Tuning a minibinder against a type VI secretion-associated protein

The starting design was a 63-residue minibinder, modelled with its first two helices lying against a type VI secretion-associated protein from Acetobacter. The target sequence may represent a single domain of that protein.

Target: MIAPYVGYYGKLPSRGDFLRGGLPDDMNDRLHDWITHQIAGSRERLGDAFEEVWHAAPFWHFTITSGRLSPNCAVTGVWAPSVDKVGRCFPFVLAIVHDPRDVLYRALAPFSDVVRDAIASGKDPDVVDQEITRLCGYPWPSAPPERDIWWLETHSGPQVTLRCALPVDQAFDWLLTTPDRGRGS

Starting binder: SPKALLAYAQALYNFVKNYEGPTEENKELALEMLEEFEEEHPELVSEEFKESLEEVKEIVAER

Here is the predicted structure of the unmutated complex.
């Protein structure tokens, strides 16, 4: 068994550069390659509408056990549509790297709240690091680690899911266009 | 904006029609969203949209 750890990769509105924290370099590279290819494809398919669609897109939770991000570990995390300081669209991904046999004891909502606040309020990455450290002092979020899955927890209805490791093409566009019924606006 | 709304509808159609991985629940949700689009934005509903919606209904009805 390994001890779980939390890291992140992506962009926040407070900074103009790619933000990395706590994840192995090869995982950062895999995330970067996947994200940049899919954003480019999505811009081509959605055309002039891409940025409006992106800015309205929901947060997702995911668990990837197939080795696509980590060959020996499960990766459970938060996908958040974000922007950098000059408004370029790029996600912020918070990831928990853990033993695939571990049962996580808490929902991902507190981690999603940290990410959402950082994006909405323009928080610096140092604040995100402090909040992650605080949350790691409590039981880890629970996840359904059986297979690769993405999900949108809606408090008023059935859970929306996508069975996929790393979504590509139409499945990536589904992440951006799935209903945000639980979020409003 | 009308462009974003039409992009949403096109993406939902393509997900059901052209992606080979959606679950039955995914397809049902996409159909529900397209029906809500038709109800909420009748001014954007073209004949092409109606044809796409009927195709999605047929795909969802197949089990």
């Amino acid at each position: 068994m390994i001890a779980p750890y939390v890291g992140y990769y992506g962009k926040l509105p407070s900074r103009g550069d790619f933000l990395r924290g706590g994840l192995p370099d090869d995982m950062n590279d895999r995330l970067h390659d996947w994200i940049t290819h899919q954003i480019a494809g999505s811009r081509e398919r959605l055309g002039d509408a891409f940025e409006e669609v992106w800015h309205a897109a929901p947060f997702w939770h995911f668990t990837i056990t197939s080795g696509r991000l980590s060959p020996n570990c499960a990766v459970t995390g938060v996908w958040a549509p974000s922007v950098d300081k000059v408004g370029r669209c790029f996600p912020f991904v918070l990831a928990i790297v853990h033993d695939p046999r571990d049962v996580l004891y808490r929902a991902l909502a507190p981690f999603s709240d940290v990410v959402r606040d950082a994006i909405a309020s323009g928080k610096d990455p140092d604040v995100v690091d402090q909040e992650i450290t605080r949350l790691c002092g409590y039981p880890w979020p629970s996840a359904p680690p059986e297979r690769d899955i993405w999900w949108l927890e809606t408090h008023s209805g059935p859970q929306v899911t996508l069975r996929c490791a790393l979504p590509v093409d139409q499945a990536f566009d589904w992440l951006l266009t799935t209903p945000d019924r639980g979020r409003g606006s | 904006s009308p462009k974003a709304l039409l992009a949403y509808a096109q993406a939902l159609y393509n997900f059901v029609k052209n992606y080979e991985g959606p679950t039955e629940e995914n397809k049902e949700l996409a159909l529900e969203m397209l029906e809500e689009f038709e109800e909420e934005h009748p001014e954007l509903v073209s004949e092409e949209f109606k044809e796409s919606l009927e195709e999605v209904k047929e795909i969802v009805a197949e089990r």

The binder's first helix ran from target residues Asp48 and Glu52, past Thr177 and Trp174, to Leu162 and Ala171. Its second helix reached the target's Val160 and Thr161, then Pro179 and Arg181. All structures and effects on binding were computed, and none was measured. Each design added substitutions to the best binder so far, called the parent sequence.

The first design, Asn18Leu+Glu32Gln, underperformed the starting binder in silico and was dropped. Leu18 rested against the target's Gln170 just as asparagine had, and neither residue at position 32 made a lasting contact. Leucine may be a poorer neighbor for a polar amide, but the contacts offered no clear explanation.

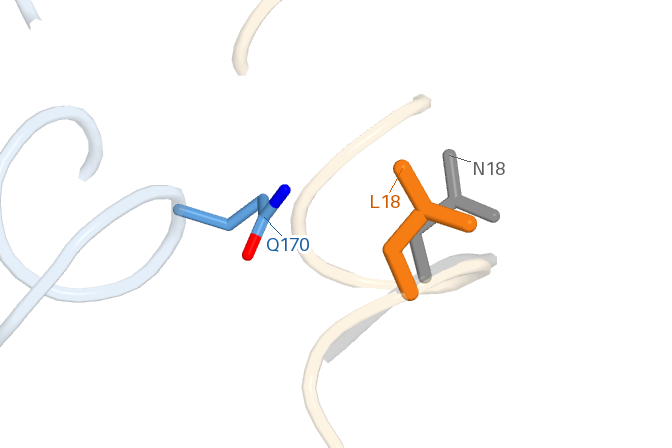
Asn18Leu beside Gln170, with the old side chain in gray, the new one in orange and the target in blue. Throughout, dashed lines are the polar contacts of just the one model drawn; some don't hold up in repeat predictions, and the text doesn't count them.

Leu12Gln produced a large predicted gain and was carried forward. Leucine had simply leaned on the target's Trp174, whereas glutamine hydrogen-bonded to both Trp174 and Thr177. Along the binder, Ala11 picked up target Asp173, Asn18 formed a backbone hydrogen bond to Gln170, and Tyr19 reached Leu162. Tryptophan and threonine each carry a polar group on an otherwise greasy side chain, so this spot probably suited a polar partner better than a pure hydrocarbon.

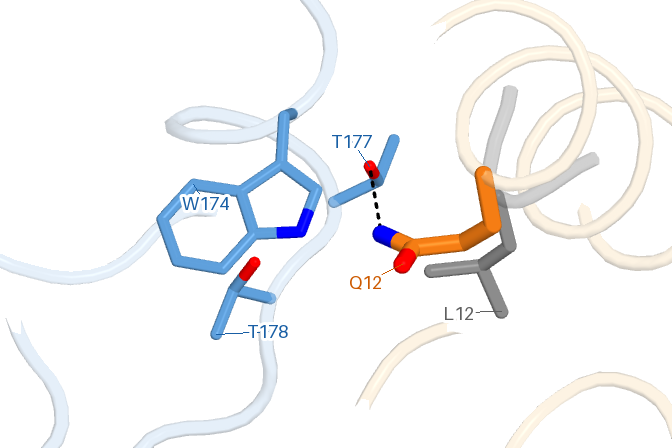
Leu12Gln with target residues Trp174, Thr177 and Thr178.

With Tyr19Leu+Glu24Gln, predicted affinity decreased sharply, and the parent sequence stayed. Tyr19 had touched the target's Leu162 and Ala171 and hydrogen-bonded to the backbone of Arg163, while leucine reached only Gln170 and Ala171. Glu24 had made a salt bridge with target Arg163 and a hydrogen bond to Thr161, both of which vanished with glutamine. Either substitution could have loosened this end of the interface.

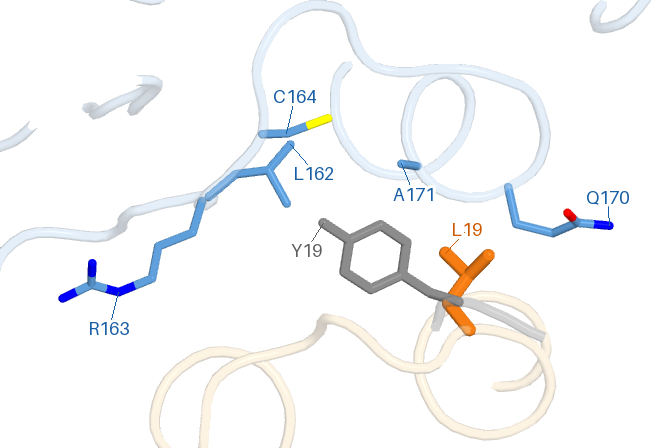
Tyr19Leu with target residues Leu162, Arg163, Gln170 and Ala171.

Tyr8Ile+Met33Ile outperformed the parent sequence in silico and replaced it. Ile8 kept tyrosine's contact with target Thr177 but gave up Val53, and Ile33 took methionine's place against Pro179. The binder's Glu24 also lost its salt bridge to Arg163, suggesting that this pairing was dispensable. Compact, less flexible side chains may have fitted more neatly, though the contacts did not account for the gain.

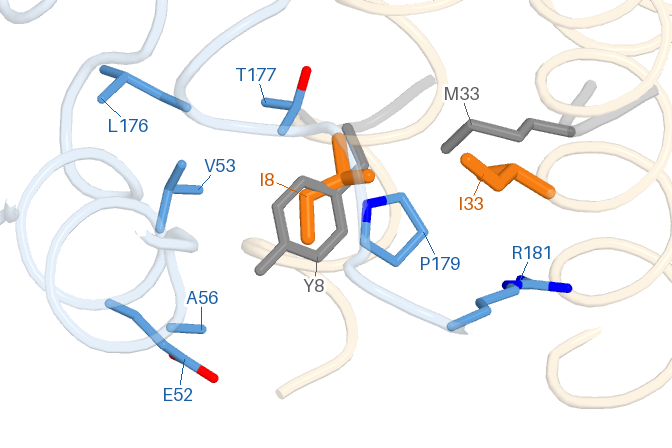
Tyr8Ile and Met33Ile with target residues including Val53, Thr177 and Pro179.

Glu38Ala left predicted affinity essentially unchanged and was not kept. Position 38, in the binder's second helix, had no persistent contact with the target as either glutamate or alanine.

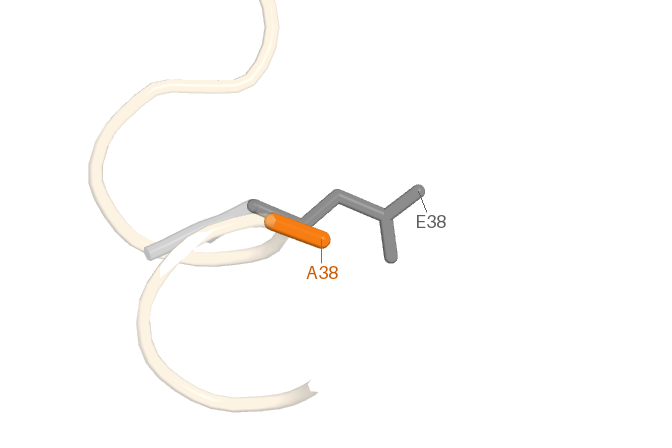
Glu38Ala, with no target residue close enough to be drawn.

Gln12Thr+Tyr19Phe performed on a par with the parent sequence in silico and was set aside. Gln12 had by now been hydrogen-bonding to target Thr177 and Thr178, while the shorter threonine only grazed Trp174 and Thr177. Phe19 preserved tyrosine's contacts with Leu162 and Ala171, so the hydroxyl appeared optional. Binder residues 29, 30 and 33 gained contact with the target's Trp174, which may have offset the missing bonds. Glutamine's particular hydrogen bonds were therefore not the only workable arrangement.

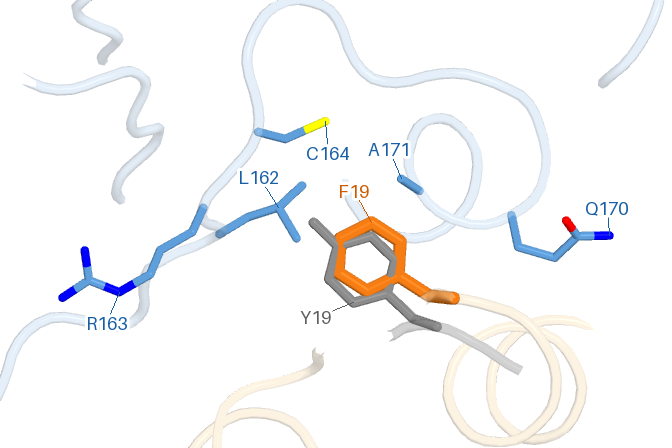
Tyr19Phe with target residues Leu162, Arg163, Gln170 and Ala171.

Pro2Ala brought neither a predicted gain nor a loss, so the parent sequence stood. This position at the start of the first helix did not engage the target before or after the substitution.

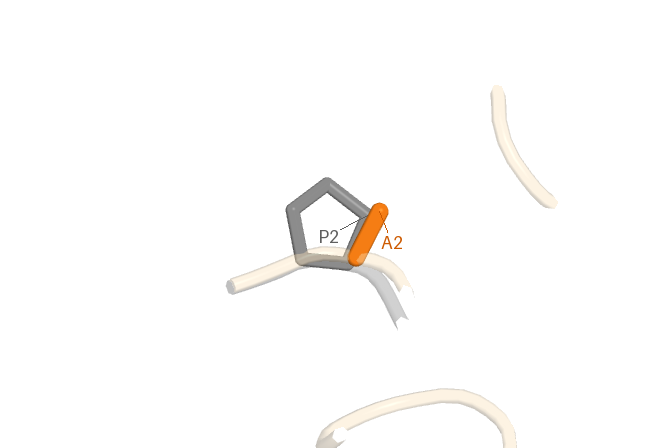
Pro2Ala, with no target residue near enough to appear.

Predicted affinity increased with Gln10Lys+Pro22Ala+Arg63Gln, which became the parent sequence. These positions lay in the first helix, the following loop and the binder's tail, and none held a regular contact with the target in either form. An indirect effect on shape or charge distribution was possible, but the contacts could not explain the result or single out a substitution.

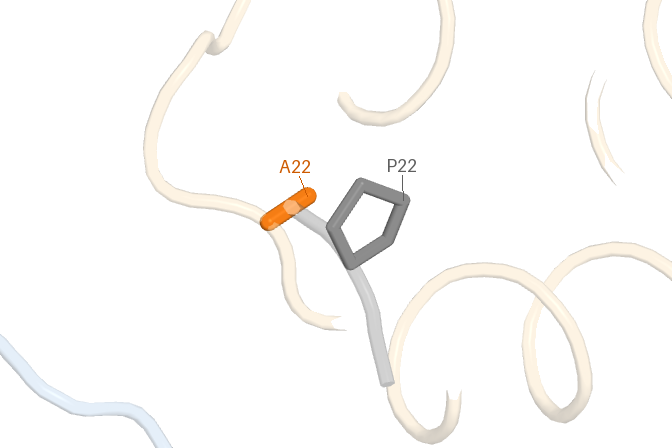
Pro22Ala, with no target residue within drawing range.

Lys3Arg made no appreciable difference in silico and was not adopted. Lysine had lain against the target's Asp48 and Ala49, forming a salt bridge with the aspartate. Arginine still touched Asp48 but made no such bridge, which suggested that this ion pair contributed little.

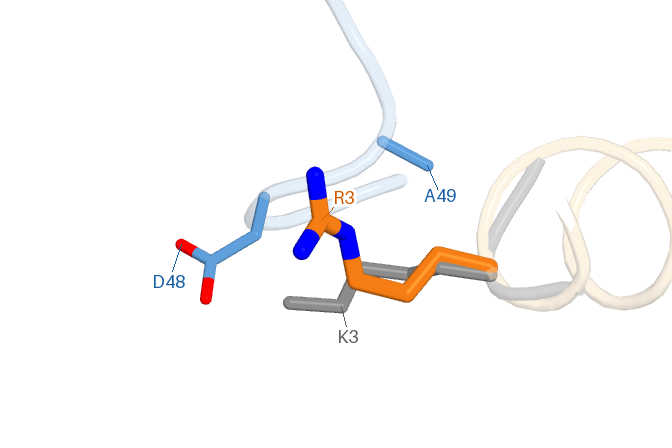
Lys3Arg with target residues Asp48 and Ala49.

Ser1Lys+Phe15Gln+Leu29Asp caused a large predicted loss and was discarded. Phe15 had sat against a hydrophobic patch formed by target Leu162, Ala171 and Trp174. Glutamine kept only Trp174 from that patch, turning toward Gln170 and Asp173 and hydrogen-bonding to Thr177. Asp29 scarcely reached the target's Val160, which leucine had covered, and Lys1 retained just the backbone hydrogen bond to Glu52. Placing polar groups on greasy surfaces was the likely cost, although the substitutions could not be separated.

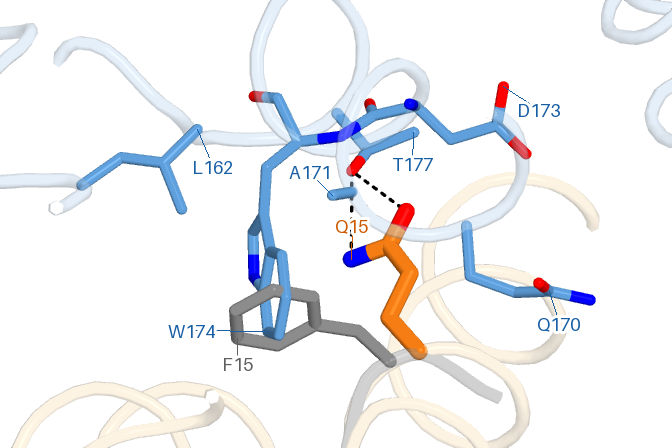
Phe15Gln with target residues Leu162, Gln170, Ala171, Asp173, Trp174 and Thr177.

Ala4Leu+Ile8Val roughly matched the parent sequence in silico and was not carried forward. Leu4 added target Val53 to alanine's contact with Glu52, and Val8 stayed on Thr177 as isoleucine had. The binder's Ser1 lost its backbone hydrogen bond to Glu52, while Phe15 gained a contact with Gln170. This stretch of helix seemed to accept some reshuffling of hydrophobic bulk.

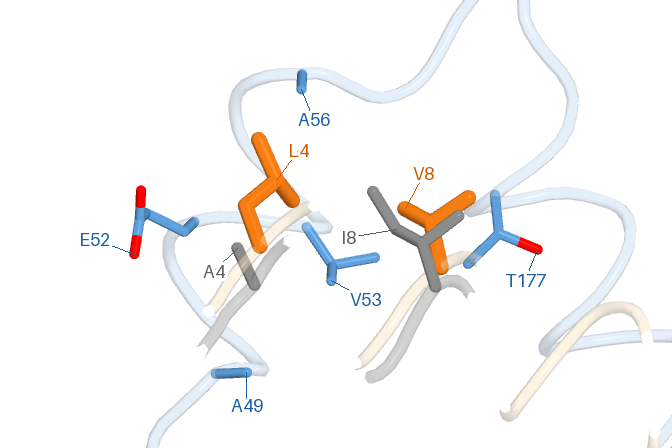
Ala4Leu and Ile8Val with target residues including Glu52, Val53 and Thr177.

For Phe15Glu+Asn18Ser, predicted affinity fell steeply, and the design was dropped. Glu15 still touched the target's Trp174 and hydrogen-bonded to the backbone of Ala171, but it lost phenylalanine's nonpolar contacts with Leu162 and Ala171. Ser18 only brushed Gln170, where asparagine had rested, and the binder's Gln12 lost its bond to target Thr178. A hydrogen bond probably could not repay the cost of setting a charge on a hydrophobic patch, though serine may have contributed too.

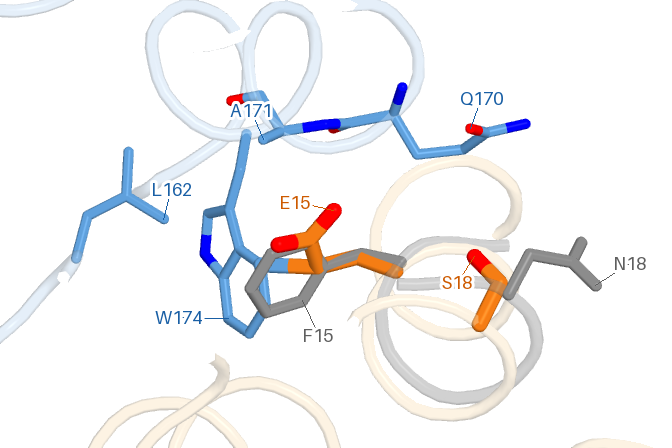
Phe15Glu and Asn18Ser with target residues Leu162, Gln170, Ala171 and Trp174.

Ala4Val+Phe15Tyr+Asn26Val underperformed the parent sequence by a wide margin in silico and was rejected. Val4 kept alanine's contact with target Glu52, and Tyr15 kept phenylalanine's with Leu162, Ala171 and Trp174. Asn26, however, had hydrogen-bonded to the backbone of target Thr161. Valine's side chain cannot make that bond, and it settled against Trp174 instead. At the far end, the binder's Ser1 lost its hydrogen bonds to target Glu52 and Lys3 lost a contact with Asp48.

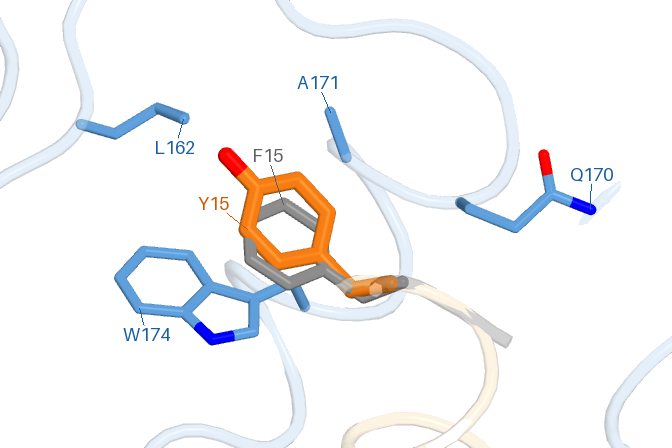
Phe15Tyr with target residues Leu162, Gln170, Ala171 and Trp174.

Phe15Tyr on its own left predicted affinity about level and was not retained. This time the ring kept target Trp174 but lost Leu162 and Ala171, while the binder's Gln12 and Asn26 gained contacts with that tryptophan. Since tyrosine alone was tolerated, the previous loss pointed to Ala4Val, Asn26Val or the combination. Position 4 had already accepted leucine alongside Ile8Val, making Asn26Val the stronger suspect.

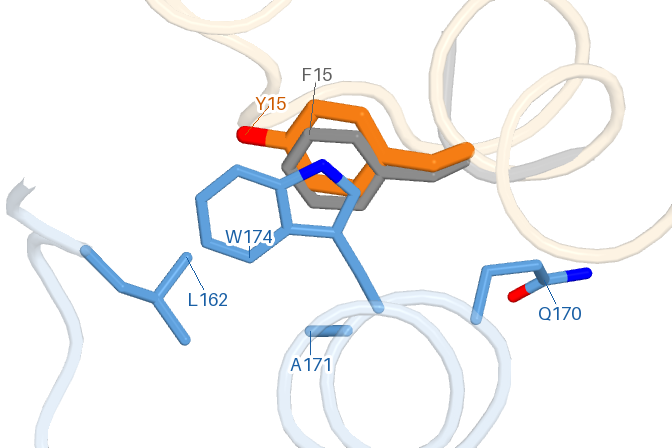
Phe15Tyr as a single substitution, with target residues Leu162, Gln170, Ala171 and Trp174.

Lys3Asn+Ala11Val was neutral in silico, leaving the parent sequence in place. Asn3 gave up the salt bridge and hardly met the target's Asp48 and Ala49. Val11 added Asp173 to alanine's contact with Thr177, and the binder's Asn18 slipped away from target Gln170. The effects might have cancelled, but the result agreed with the earlier sign that the Lys3 salt bridge was expendable.

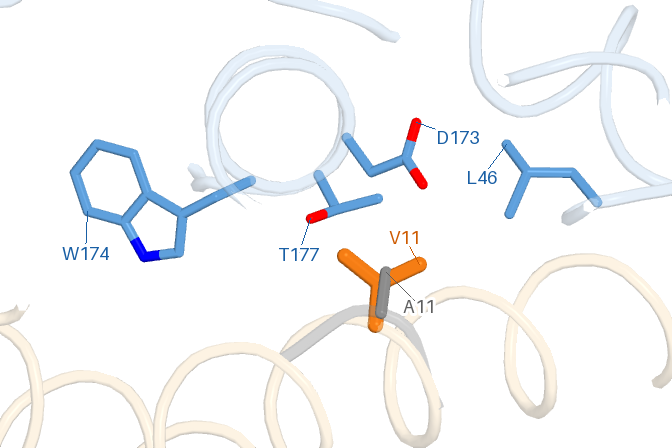
Ala11Val with target residues Leu46, Asp173, Trp174 and Thr177.

A predicted loss followed Lys3Thr+Phe15Ile+Leu29Tyr, and the design was not kept. Thr3 touched only target Ala49, and Ile15 only Trp174. Tyr29 held on to Val160, extended to Thr178 and Arg181 and hydrogen-bonded to the backbone of Pro179, yet this wider reach did not translate into a better result. Tyr15 had been tolerated with Trp174 as its sole partner, so any cost from Ile15 plausibly came from losing the flat aromatic ring. The larger residue at 29 could also have been responsible.

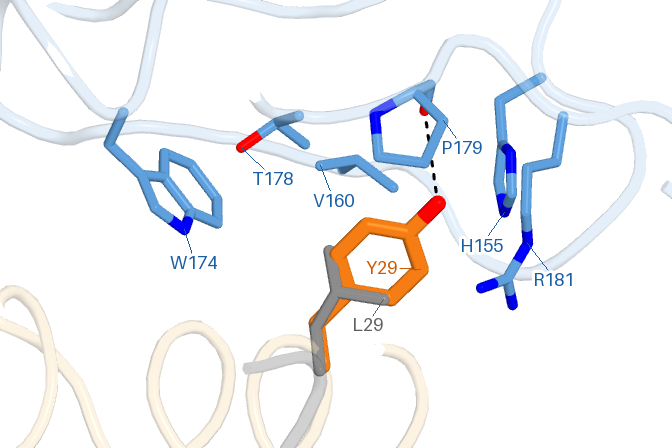
Leu29Tyr with target residues including Val160, Thr178, Pro179 and Arg181.

Gln12Ser+Asn26Gln+Ile33Tyr lowered predicted affinity greatly and was discarded. Ser12 no longer engaged the target, forfeiting glutamine's hydrogen bonds to Thr177 and Thr178. Gln26 lay against Trp174 instead of bonding to the Thr161 backbone, suggesting that an amide needed the right length to serve there. Tyr33 stayed on Pro179, but the binder's Glu36 lost its salt bridge to target Arg181. Any of these could have mattered, although losing Asn26 had now twice accompanied a large predicted loss.

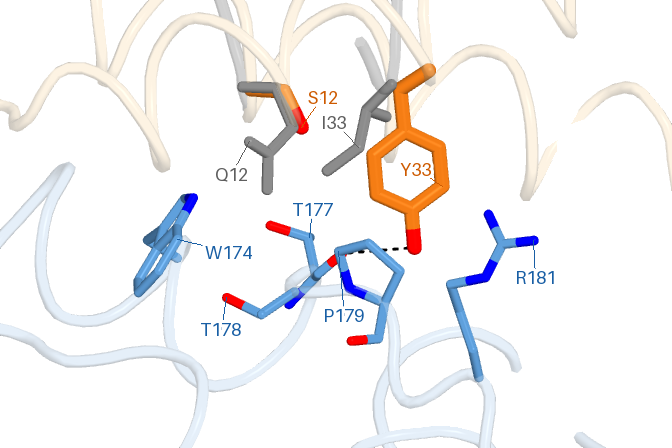
Ile33Tyr and Gln12Ser with target residues Trp174, Thr177, Thr178, Pro179 and Arg181.

The best design overall carried Tyr8Ile+Gln10Lys+Leu12Gln+Pro22Ala+Met33Ile+Arg63Gln. It far outperformed the starting binder in silico, and its interface was predicted with confidence.

Final binder: SPKALLAIAKAQYNFVKNYEGATEENKELALEILEEFEEEHPELVSEEFKESLEEVKEIVAEQ

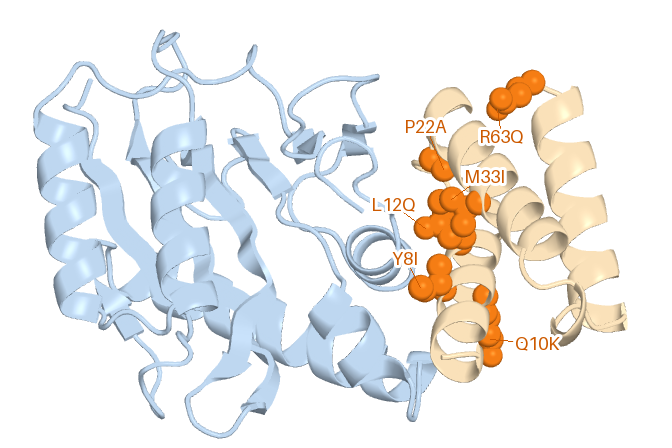
The final complex, with the target in pale blue, the binder in pale orange and the side chains that differ from the start as orange spheres.

Against this target, the predictions favor a binder that pairs hydrophobic coverage with well-placed polar groups. The clearest preference was for glutamine over leucine at binder position 12, beside target Trp174, Thr177 and Thr178, with threonine tolerated alongside Tyr19Phe. They also favor an aromatic ring at 15 against the patch around Trp174, another at 19 near Ala171, and asparagine at 26 for the Thr161 backbone. Medium-sized hydrophobic side chains suited binder positions 8, 29 and 33, facing target Thr177, Val160 and Pro179 respectively. The final model also paired the binder's Glu32 and Glu36 with target Arg181, though their value was never isolated.

The substitutions to avoid, all inferred from combined changes, are glutamine, glutamate or isoleucine at 15, leucine at 19, aspartate at 29, serine at 12 and replacements for Asn26. Binder positions 2, 3 and 38 looked forgiving, and extra contacts alone did not guarantee a predicted gain.